Designing a minibinder against a DUF3993 protein

A protein surface that mixes oily, polar and charged groups poses a chemical problem: a binder must cover the oily parts without stranding the others away from water or a hydrogen-bonding partner. Here that surface belongs to a DUF3993 domain-containing protein from Bacillaceae, and the binder has 63 residues. All structures and binding effects below are computed predictions, not experimental findings.

Target: MIKKFFVLLLVFQATCFPVTANSACYDLLNKKVQEDIQTSYPFLKNLMKKDNAWNYDYEDLIKMGLPIGKKDSHLDSMISLFSGTNIGEKRLIITSGKYSEKWGNSFTGYIFYKEINGLNVLIKIKRGPEKWEVVEKSKVRGRYITLREIYKNCGQREIGN

Starting binder: MNFKNFKSEEEAEEYLEKRLERFAEIFPDASPSQLFTLLGAFLPDVNPDVLKVIKKVVEEYFK

Predicted complex (target, then binder):
């Protein structure tokens, strides 16, 4: 048991995340999840085609961190809104108004992800004076998607290879 | 020119230039519009004077 504790801990770290050892299956998972989310919220398809729209994941937000010496409460608030549990990727689209001298200061965004229970979540956000603020949160029942289902479809291999 | 956390417009330009370079490294295929949106979305204060500086910094980057 004591040696099994150590081995169990190592095995837990190695086997509890089998998706990380097979990126092709994780890519398929993300594709299926994002397709289902876009079925629930069809406008996202058109929004992603706009020149000023950009998809961001959590790692992108962390990399964008502030240079030394300046506080960025908007970035911190965005990172806070991006936390939580989900299946597949959690994504962010940020959009802006016209890029002109007469342009009003209107930044909006959408955070979207699938909960493990199959609900497709859409959070509409806008840039406030000090932080990003939630305008609306929607949940729509989507397909229940699991890693087990994905593994069956992508010809799963034993992770220990 | 009203930047909350800067002594001058020149300091703000230097900050925005460094920030833009960081974003361009993360997103090497970003368009001028996308970089403008990123800079505006995450600044502490956004007003017409700030937006003009962001525009200037983005345009100079793509010269």
């Amino acid at each position: 048991m004591i040696k099994k504790f150590f081995v169990l801990l190592l095995v837990f770290q190695a086997t509890c995340f089998p998706v990380t050892a097979n990126s092709a299956c994780y890519d398929l998972l993300n594709k299926k999840v994002q397709e289902d989310i876009q079925t629930s919220y069809p406008f996202l398809k058109n929004l992603m085609k706009k020149d000023n729209a950009w998809n961001y994941d959590y790692e992108d937000l962390i990399k964008m961190g502030l240079p030394i010496g300046k506080k960025d409460s908007h970035l911190d608030s965005m990172i806070s809104l991006f936390s939580g549990t989900n299946i597949g990727e959690k994504r962010l689209i940020i959009t802006s108004g016209k890029y002109s001298e007469k342009w009003g200061n209107s930044f909006t965004g959408y955070i979207f992800y699938k909960e493990i229970n199959g609900l497709n979540v859409l959070i509409k956000i806008k840039r406030g004076p000090e932080k990003w603020e939630v305008v609306e949160k929607s949940k729509v029942r989507g397909r229940y998607i699991t890693l087990r289902e994905i593994y069956k479809n992508c010809g799963q291999r034993e992770i220990g290879n | 020119m009203n930047f909350k956390n800067f002594k001058s417009e020149e300091e703000a330009e230097e900050y925005l230039e460094k920030r833009l370079e960081r974003f361009a490294e993360i997103f090497p295929d970003a368009s001028p519009s996308q970089l403008f949106t990123l800079l505006g979305a995450f600044l502490p204060d956004v007003n017409p004077d700030v937006l003009k500086v962001i525009k200037k910094v983005v345009e100079e980057y793509f010269k």

Each mutant is built on and compared with the template, the best design so far. Mutated residues belong to the binder, and their contact partners to the target.

Q: The starting binder has no reliable pose, so its contacts are unknown. Which way does predicted affinity move with isoleucine 26 to leucine in helix 1 and asparagine 47 to arginine in a loop?

A: It stays about level. The mutant's placement is also uncertain, and the template stands.

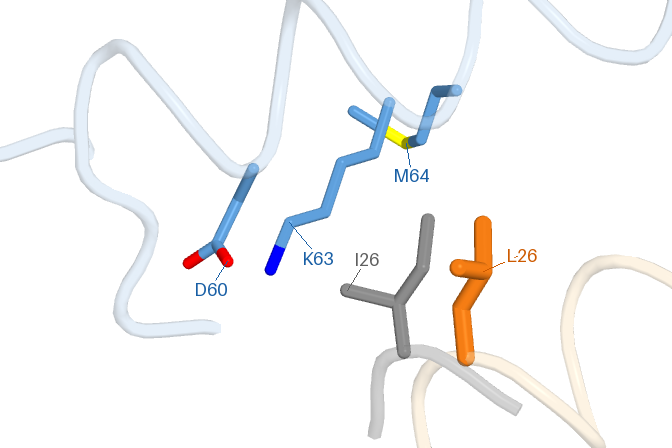
Isoleucine 26 to leucine, with the old side chain gray, the new one orange, and target Asp60, Lys63 and Met64 blue. In every panel, a dashed line is a polar contact in that particular model; the text goes by what most predictions agree on, which may be fewer bonds.

Q: How is leucine 38 to valine in helix 2, with leucine 43 to glutamate in a loop, expected to fare?

A: About equally, so neither is kept. Val38 meets Tyr56 and Met64, and the Glu43 backbone hydrogen-bonds to Arg127, without evident benefit.

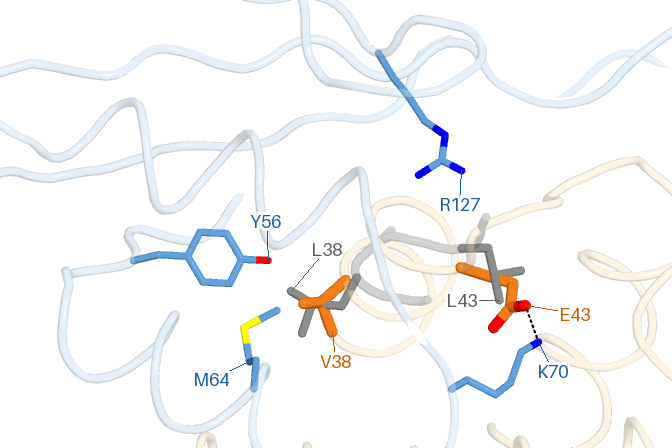
Leucine 38 to valine and leucine 43 to glutamate, with target Tyr56, Met64 and Arg127.

Q: What would you anticipate from arginine 19 to lysine in helix 1, leucine 43 to glutamate, and leucine 51 to glycine in helix 3?

A: Essentially no predicted change. Lys19 touches Ile68 and pairs with Asp72, the Glu43 backbone bonds to His74, and Gly51 grazes Trp103, yet the template stays.

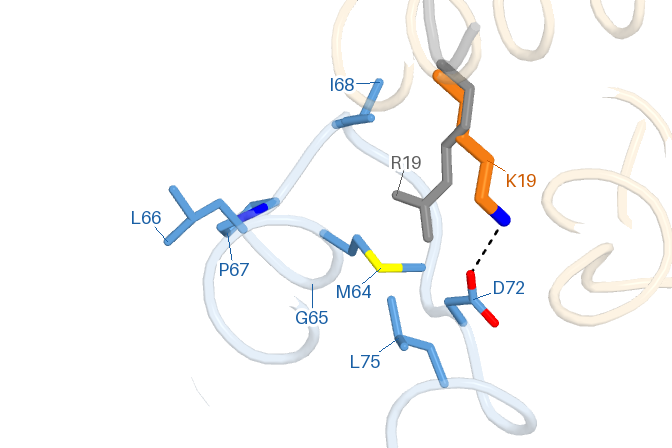
Arginine 19 to lysine, with target Ile68 and Asp72.

Q: Does phenylalanine 36 to isoleucine, in helix 2, help, hurt or do neither?

A: It helps predicted binding greatly, and this mutant becomes the template. Ile36 rests against Tyr99 and Trp103 in a now credible pose. A compact, branched side chain probably fits these rings better than a third ring does.

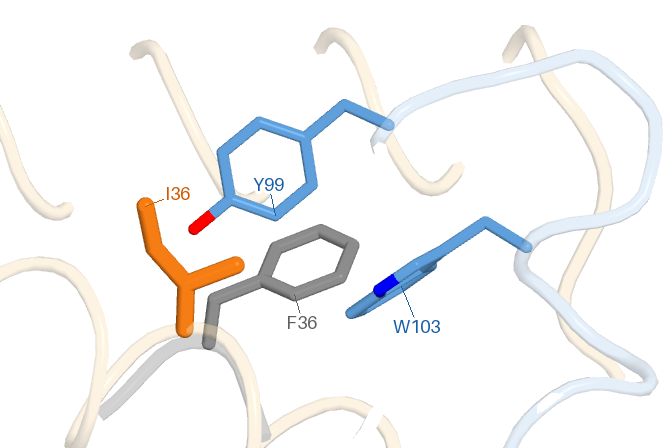
Phenylalanine 36 to isoleucine, with target Tyr99 and Trp103.

Q: Where does modelled affinity go with asparagine 5 to lysine, leucine 38 to methionine and valine 58 to isoleucine? Leu38 touches Tyr56 and Met64, while Asn5 (loop) and Val58 (helix 3) lack steady partners.

A: Upward, and all three are kept. Lys5 forms a salt bridge with Glu130, flexible Met38 lies against Trp54 and Tyr56, and Ile58 stays unengaged. Either new interaction could explain the gain.

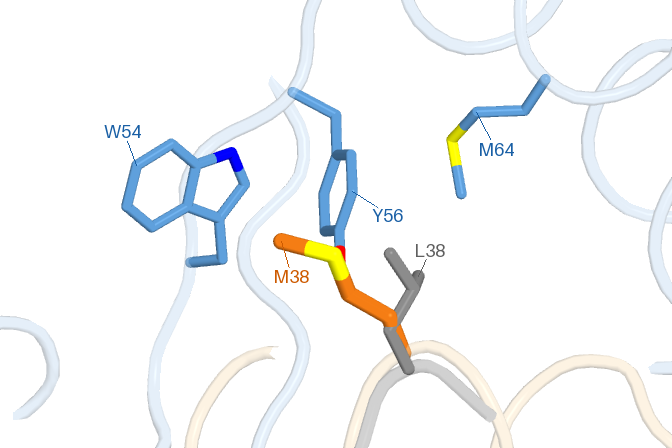
Leucine 38 to methionine, with target Trp54, Tyr56 and Met64.

Q: How does a mutant with tyrosine 15 to histidine, arginine 22 to glutamine and phenylalanine 42 to aspartate fare? In helix 1, Tyr15 grazes Lys70 and Arg22 bonds to the Lys63 backbone. In helix 2, Phe42 nestles among Met64, His74, Leu75, Met78 and Ile94.

A: Far worse in the prediction, with no dependable pose left. Putting a charge into Phe42's oily pocket is the likeliest cause, though it is not tested alone.

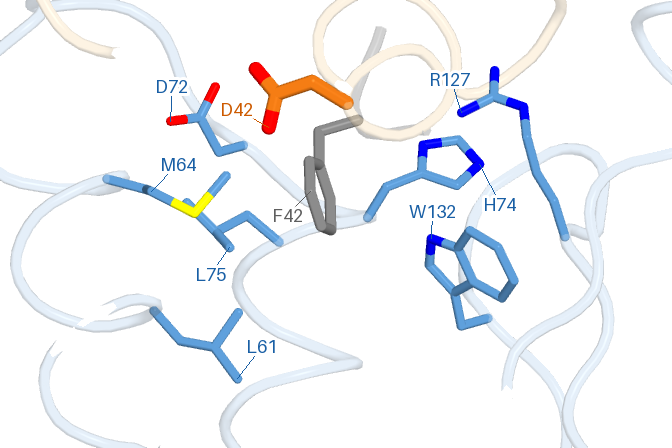
Phenylalanine 42 to aspartate, laid onto the template's pose, with target Met64, His74 and Leu75.

Q: What would you expect from serine 33 to alanine and alanine 41 to serine, in helix 2? Ser33 bonds to the Asp51 backbone; Ala41 touches Ile94 and Phe107, and its backbone bonds to Arg127 and Trp132.

A: A predicted decline. Ala33 meets Asn52 and makes a backbone bond to Tyr99, but Ser41 loses Phe107 and Arg127, and binder Phe42 loses Ile94. A hydroxyl may suit this snug, nonpolar spot poorly.

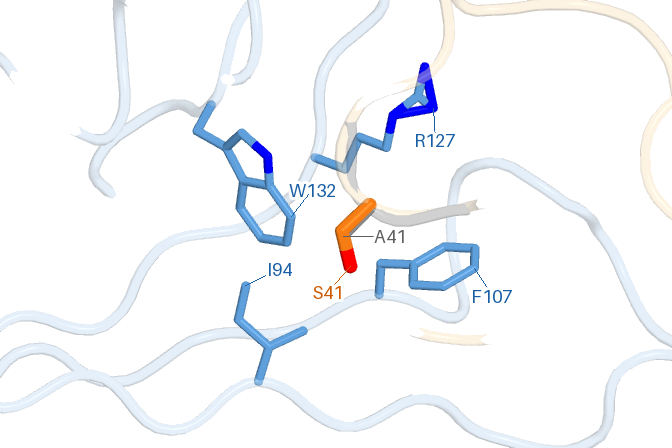
Alanine 41 to serine, with target Ile94, Phe107, Arg127 and Trp132.

Q: How would you rate glutamate 11 to lysine, phenylalanine 27 to tyrosine and serine 31 to alanine? Glu11, in helix 1, has no steady partner. In the following loop, Phe27 contacts Trp54, Tyr56, Asp60 and Met64, and Ser31 brushes Asp51.

A: Together they badly hurt predicted binding. Lys11 and Ala31 make no lasting contact, Tyr27 loses Met64, and binder Gly40 loses its bond to Arg127. The added hydroxyl may unsettle the ring's packing.

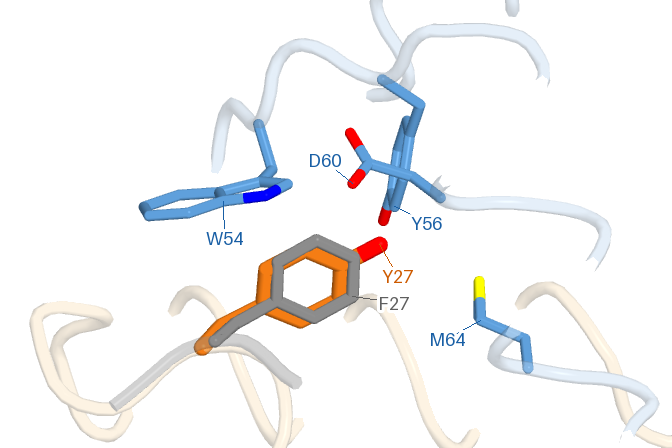
Phenylalanine 27 to tyrosine, with target Trp54, Tyr56, Asp60 and Met64.

Q: Which way does computed affinity move with valine 46 to tryptophan, at a loop position touching Trp103, Gly104 and Arg127?

A: Downward. Trp46 keeps those partners, but binder Pro48 leaves Glu101 and other contacts shift, suggesting that the bulk nudges the binder aside.

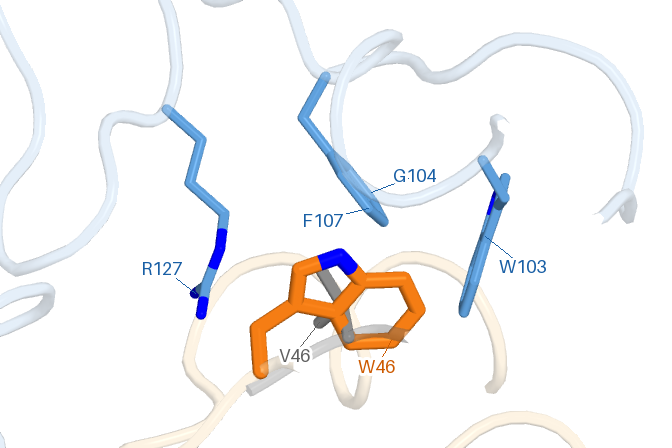
Valine 46 to tryptophan, with target Trp103, Gly104 and Arg127.

Q: How does tyrosine 15 to phenylalanine fare, where the old ring only skims Lys70?

A: It is predicted to fare worse. Phe15 leans on Lys70, while binder Pro48 loses Glu101. The hydroxyl seems useful, but the contacts do not show why.

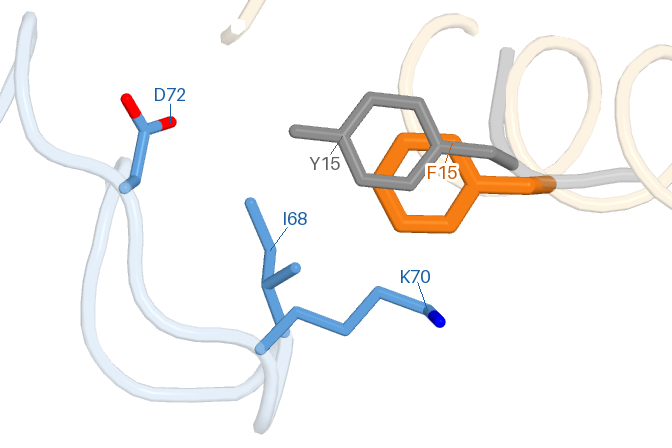
Tyrosine 15 to phenylalanine, with target Ile68, Lys70 and Asp72.

Q: What would you anticipate from methionine 38 to leucine, valine 46 to aspartate and proline 48 to lysine? Met38 touches Trp54 and Tyr56; Val46 touches Trp103, Gly104 and Arg127; Pro48, in helix 3, touches Glu101.

A: A steep predicted decline. Leu38 trades Trp54 for Met64, Asp46 pairs with Arg127 but abandons the packing, and Lys48 finds no stable partner. The salt bridge apparently cannot repay the losses.

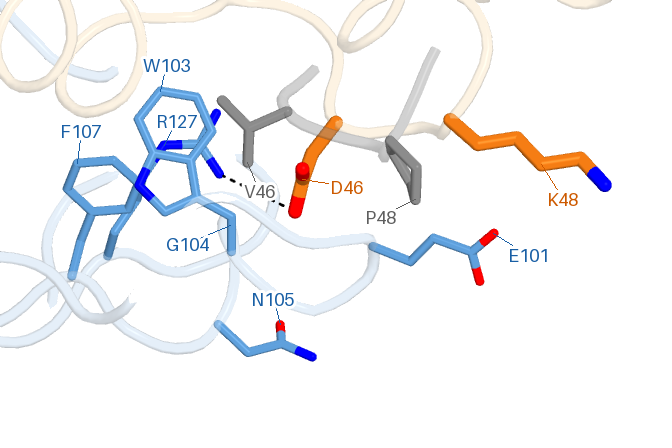
Valine 46 to aspartate and proline 48 to lysine, with target Glu101, Trp103 and Arg127.

Q: Is methionine 38 to leucine with proline 48 to glutamate helpful, harmful or neutral? Met38 again starts on Trp54 and Tyr56, and Pro48 on Glu101.

A: Very harmful to modelled binding. Leu38 loses Trp54, Glu48 sits near the likewise negative Glu101, and binder Thr37 loses its bond to Ser96. Repulsion and poorer packing may both contribute.

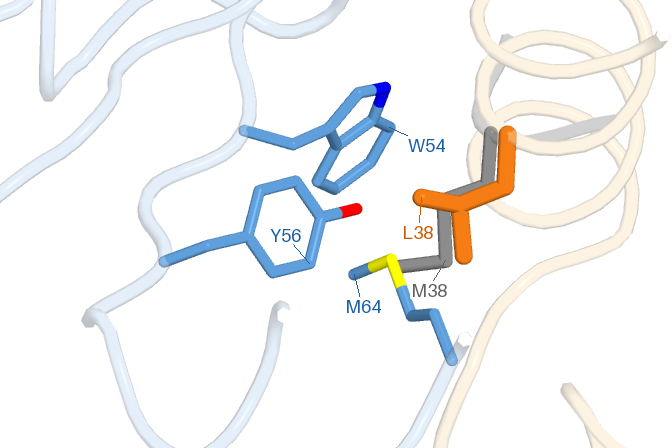
Methionine 38 to leucine, with target Trp54, Tyr56 and Met64.

Q: Where does predicted affinity go with isoleucine 26 to valine, leucine 43 to proline and aspartate 45 to glycine? Ile26 contacts Lys63 and Met64, the Leu43 backbone bonds to His74 and Arg127, and loop residue Asp45 grazes Arg127.

A: Sharply downward. Val26 loses Met64, Pro43 touches both partners without bonding, and Gly45 has none. Binder Ala41 also loses its Arg127 bond, so proline and glycine may distort this stretch of backbone.

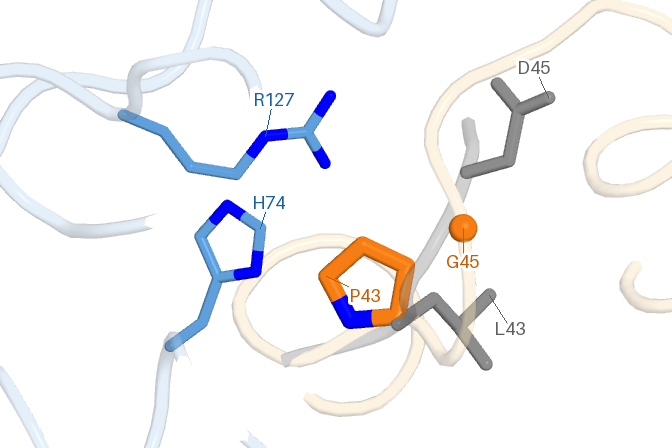
Leucine 43 to proline and aspartate 45 to glycine, with target His74 and Arg127.

Q: How does serine 33 to alanine with leucine 43 to alanine fare? Ser33 bonds to Asp51's backbone, and Leu43's backbone to His74 and Arg127.

A: Better in the prediction, and both join the template. Ala33 rests on Asn52, Ala43 keeps the Arg127 bond, and binder Arg19 and Thr37 gain contacts with Met64 and Ile94, respectively. Smaller side chains may allow closer seating. Ala33 also appears in the losing mutant with Ser41, so it does not guarantee a gain.

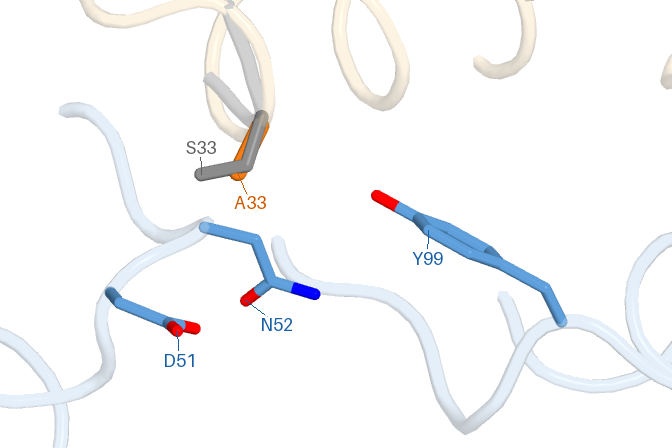
Serine 33 to alanine, with target Asp51, Asn52 and Tyr99.

Q: What would you expect from valine 46 to leucine, beside Trp103, Gly104 and Arg127, with proline 48 to glutamate, beside Glu101?

A: A decline in computed binding. Leu46 adds Phe107, but Glu48 again faces Glu101. Repulsion may outweigh the extra packing, or leucine may itself be too large.

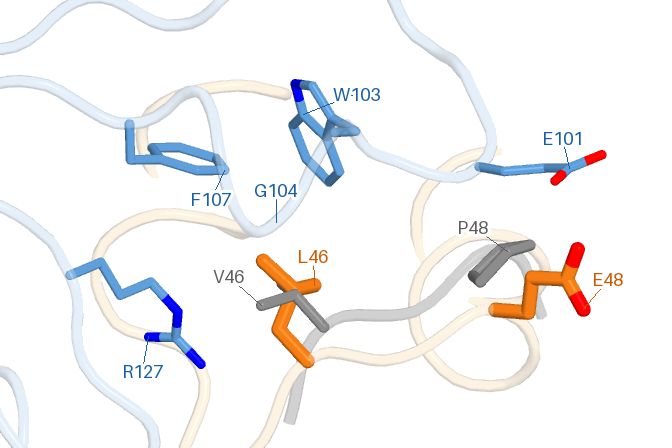
Valine 46 to leucine and proline 48 to glutamate, with target Glu101, Trp103 and Phe107.

Q: How would you rate threonine 37 to glutamine with proline 48 to glutamate? Thr37, in helix 2, touches Ile94, Thr95 and Phe107 and bonds to Ser96; Pro48 touches Glu101.

A: The pair hurts predicted binding. Gln37 keeps Ile94 and Ser96 but trades Thr95 and Phe107 for Asn52 and Trp54. Glu48 again lies against a like charge, so either mutation could be responsible.

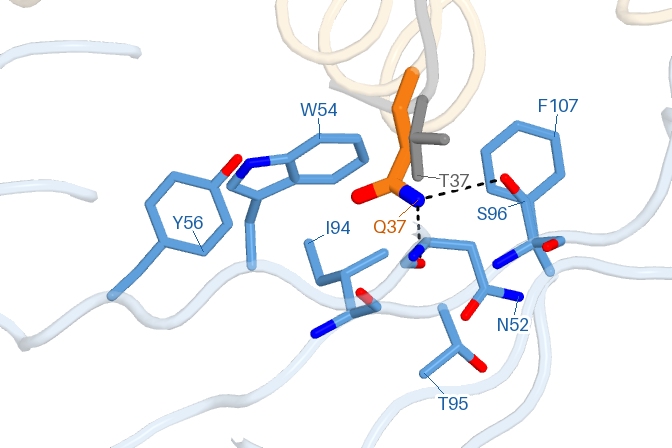
Threonine 37 to glutamine, with target Asn52, Trp54, Ile94 and Ser96.

Q: Which way does modelled affinity move with phenylalanine 23 to tyrosine and threonine 37 to glutamine? Phe23, in helix 1, touches Met64, and Thr37 has the partners just described.

A: Far downward. Tyr23 keeps Met64, while Gln37 bonds to the Asn52 and Ile94 backbones but loses Thr95, Ser96 and Phe107. Glutamine's length or a hydroxyl beside Met64 may be the cost.

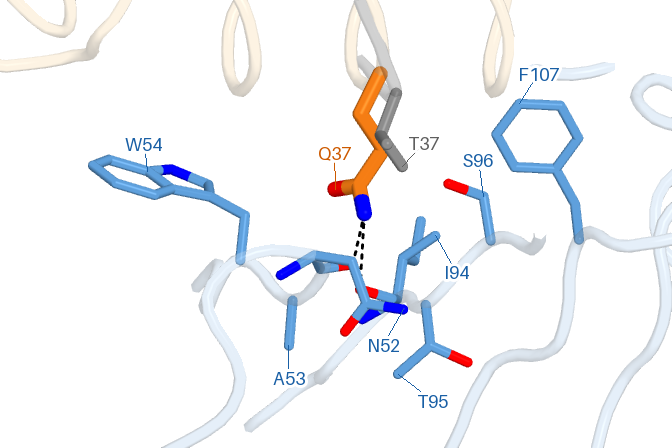
Threonine 37 to glutamine, with target Asn52, Ile94, Thr95 and Ser96.

The best design overall, predicted to bind far better than the start, carries Lys5, Ala33, Ile36, Met38, Ala43 and Ile58.

Final binder: MNFKKFKSEEEAEEYLEKRLERFAEIFPDASPAQLITMLGAFAPDVNPDVLKVIKKVIEEYFK

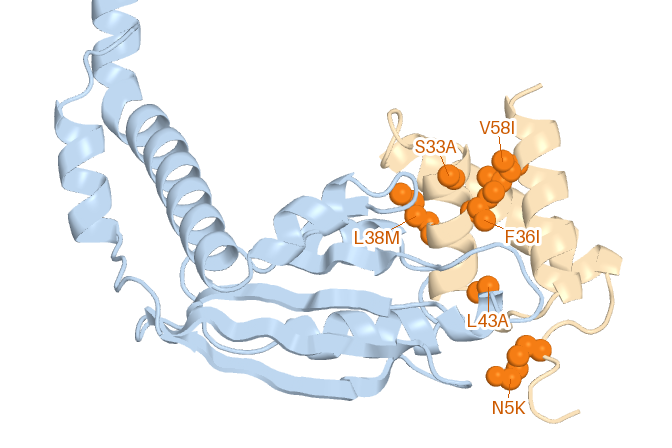
The final complex, with the target pale blue, the binder pale orange and the changed side chains as orange spheres.

The predictions favor a largely nonpolar interface centered on binder helix 2. The clearest preference is for branched Ile36 against target Tyr99 and Trp103. Combined mutations suggest short, hydrogen-bonding Thr37 at Ser96, flexible Met38 on Trp54, small residues at 41 and 43 whose backbones reach Arg127, and plain aromatic rings at 23, 27 and 42 around Met64. Single mutations favor binder Tyr15 over phenylalanine and Val46 over tryptophan.

Less certainly, the predictions argue against charge at binder positions 42 and 46, added hydroxyls at 23, 27 and 41, proline at 43, and replacing Pro48 with an acid beside target Glu101.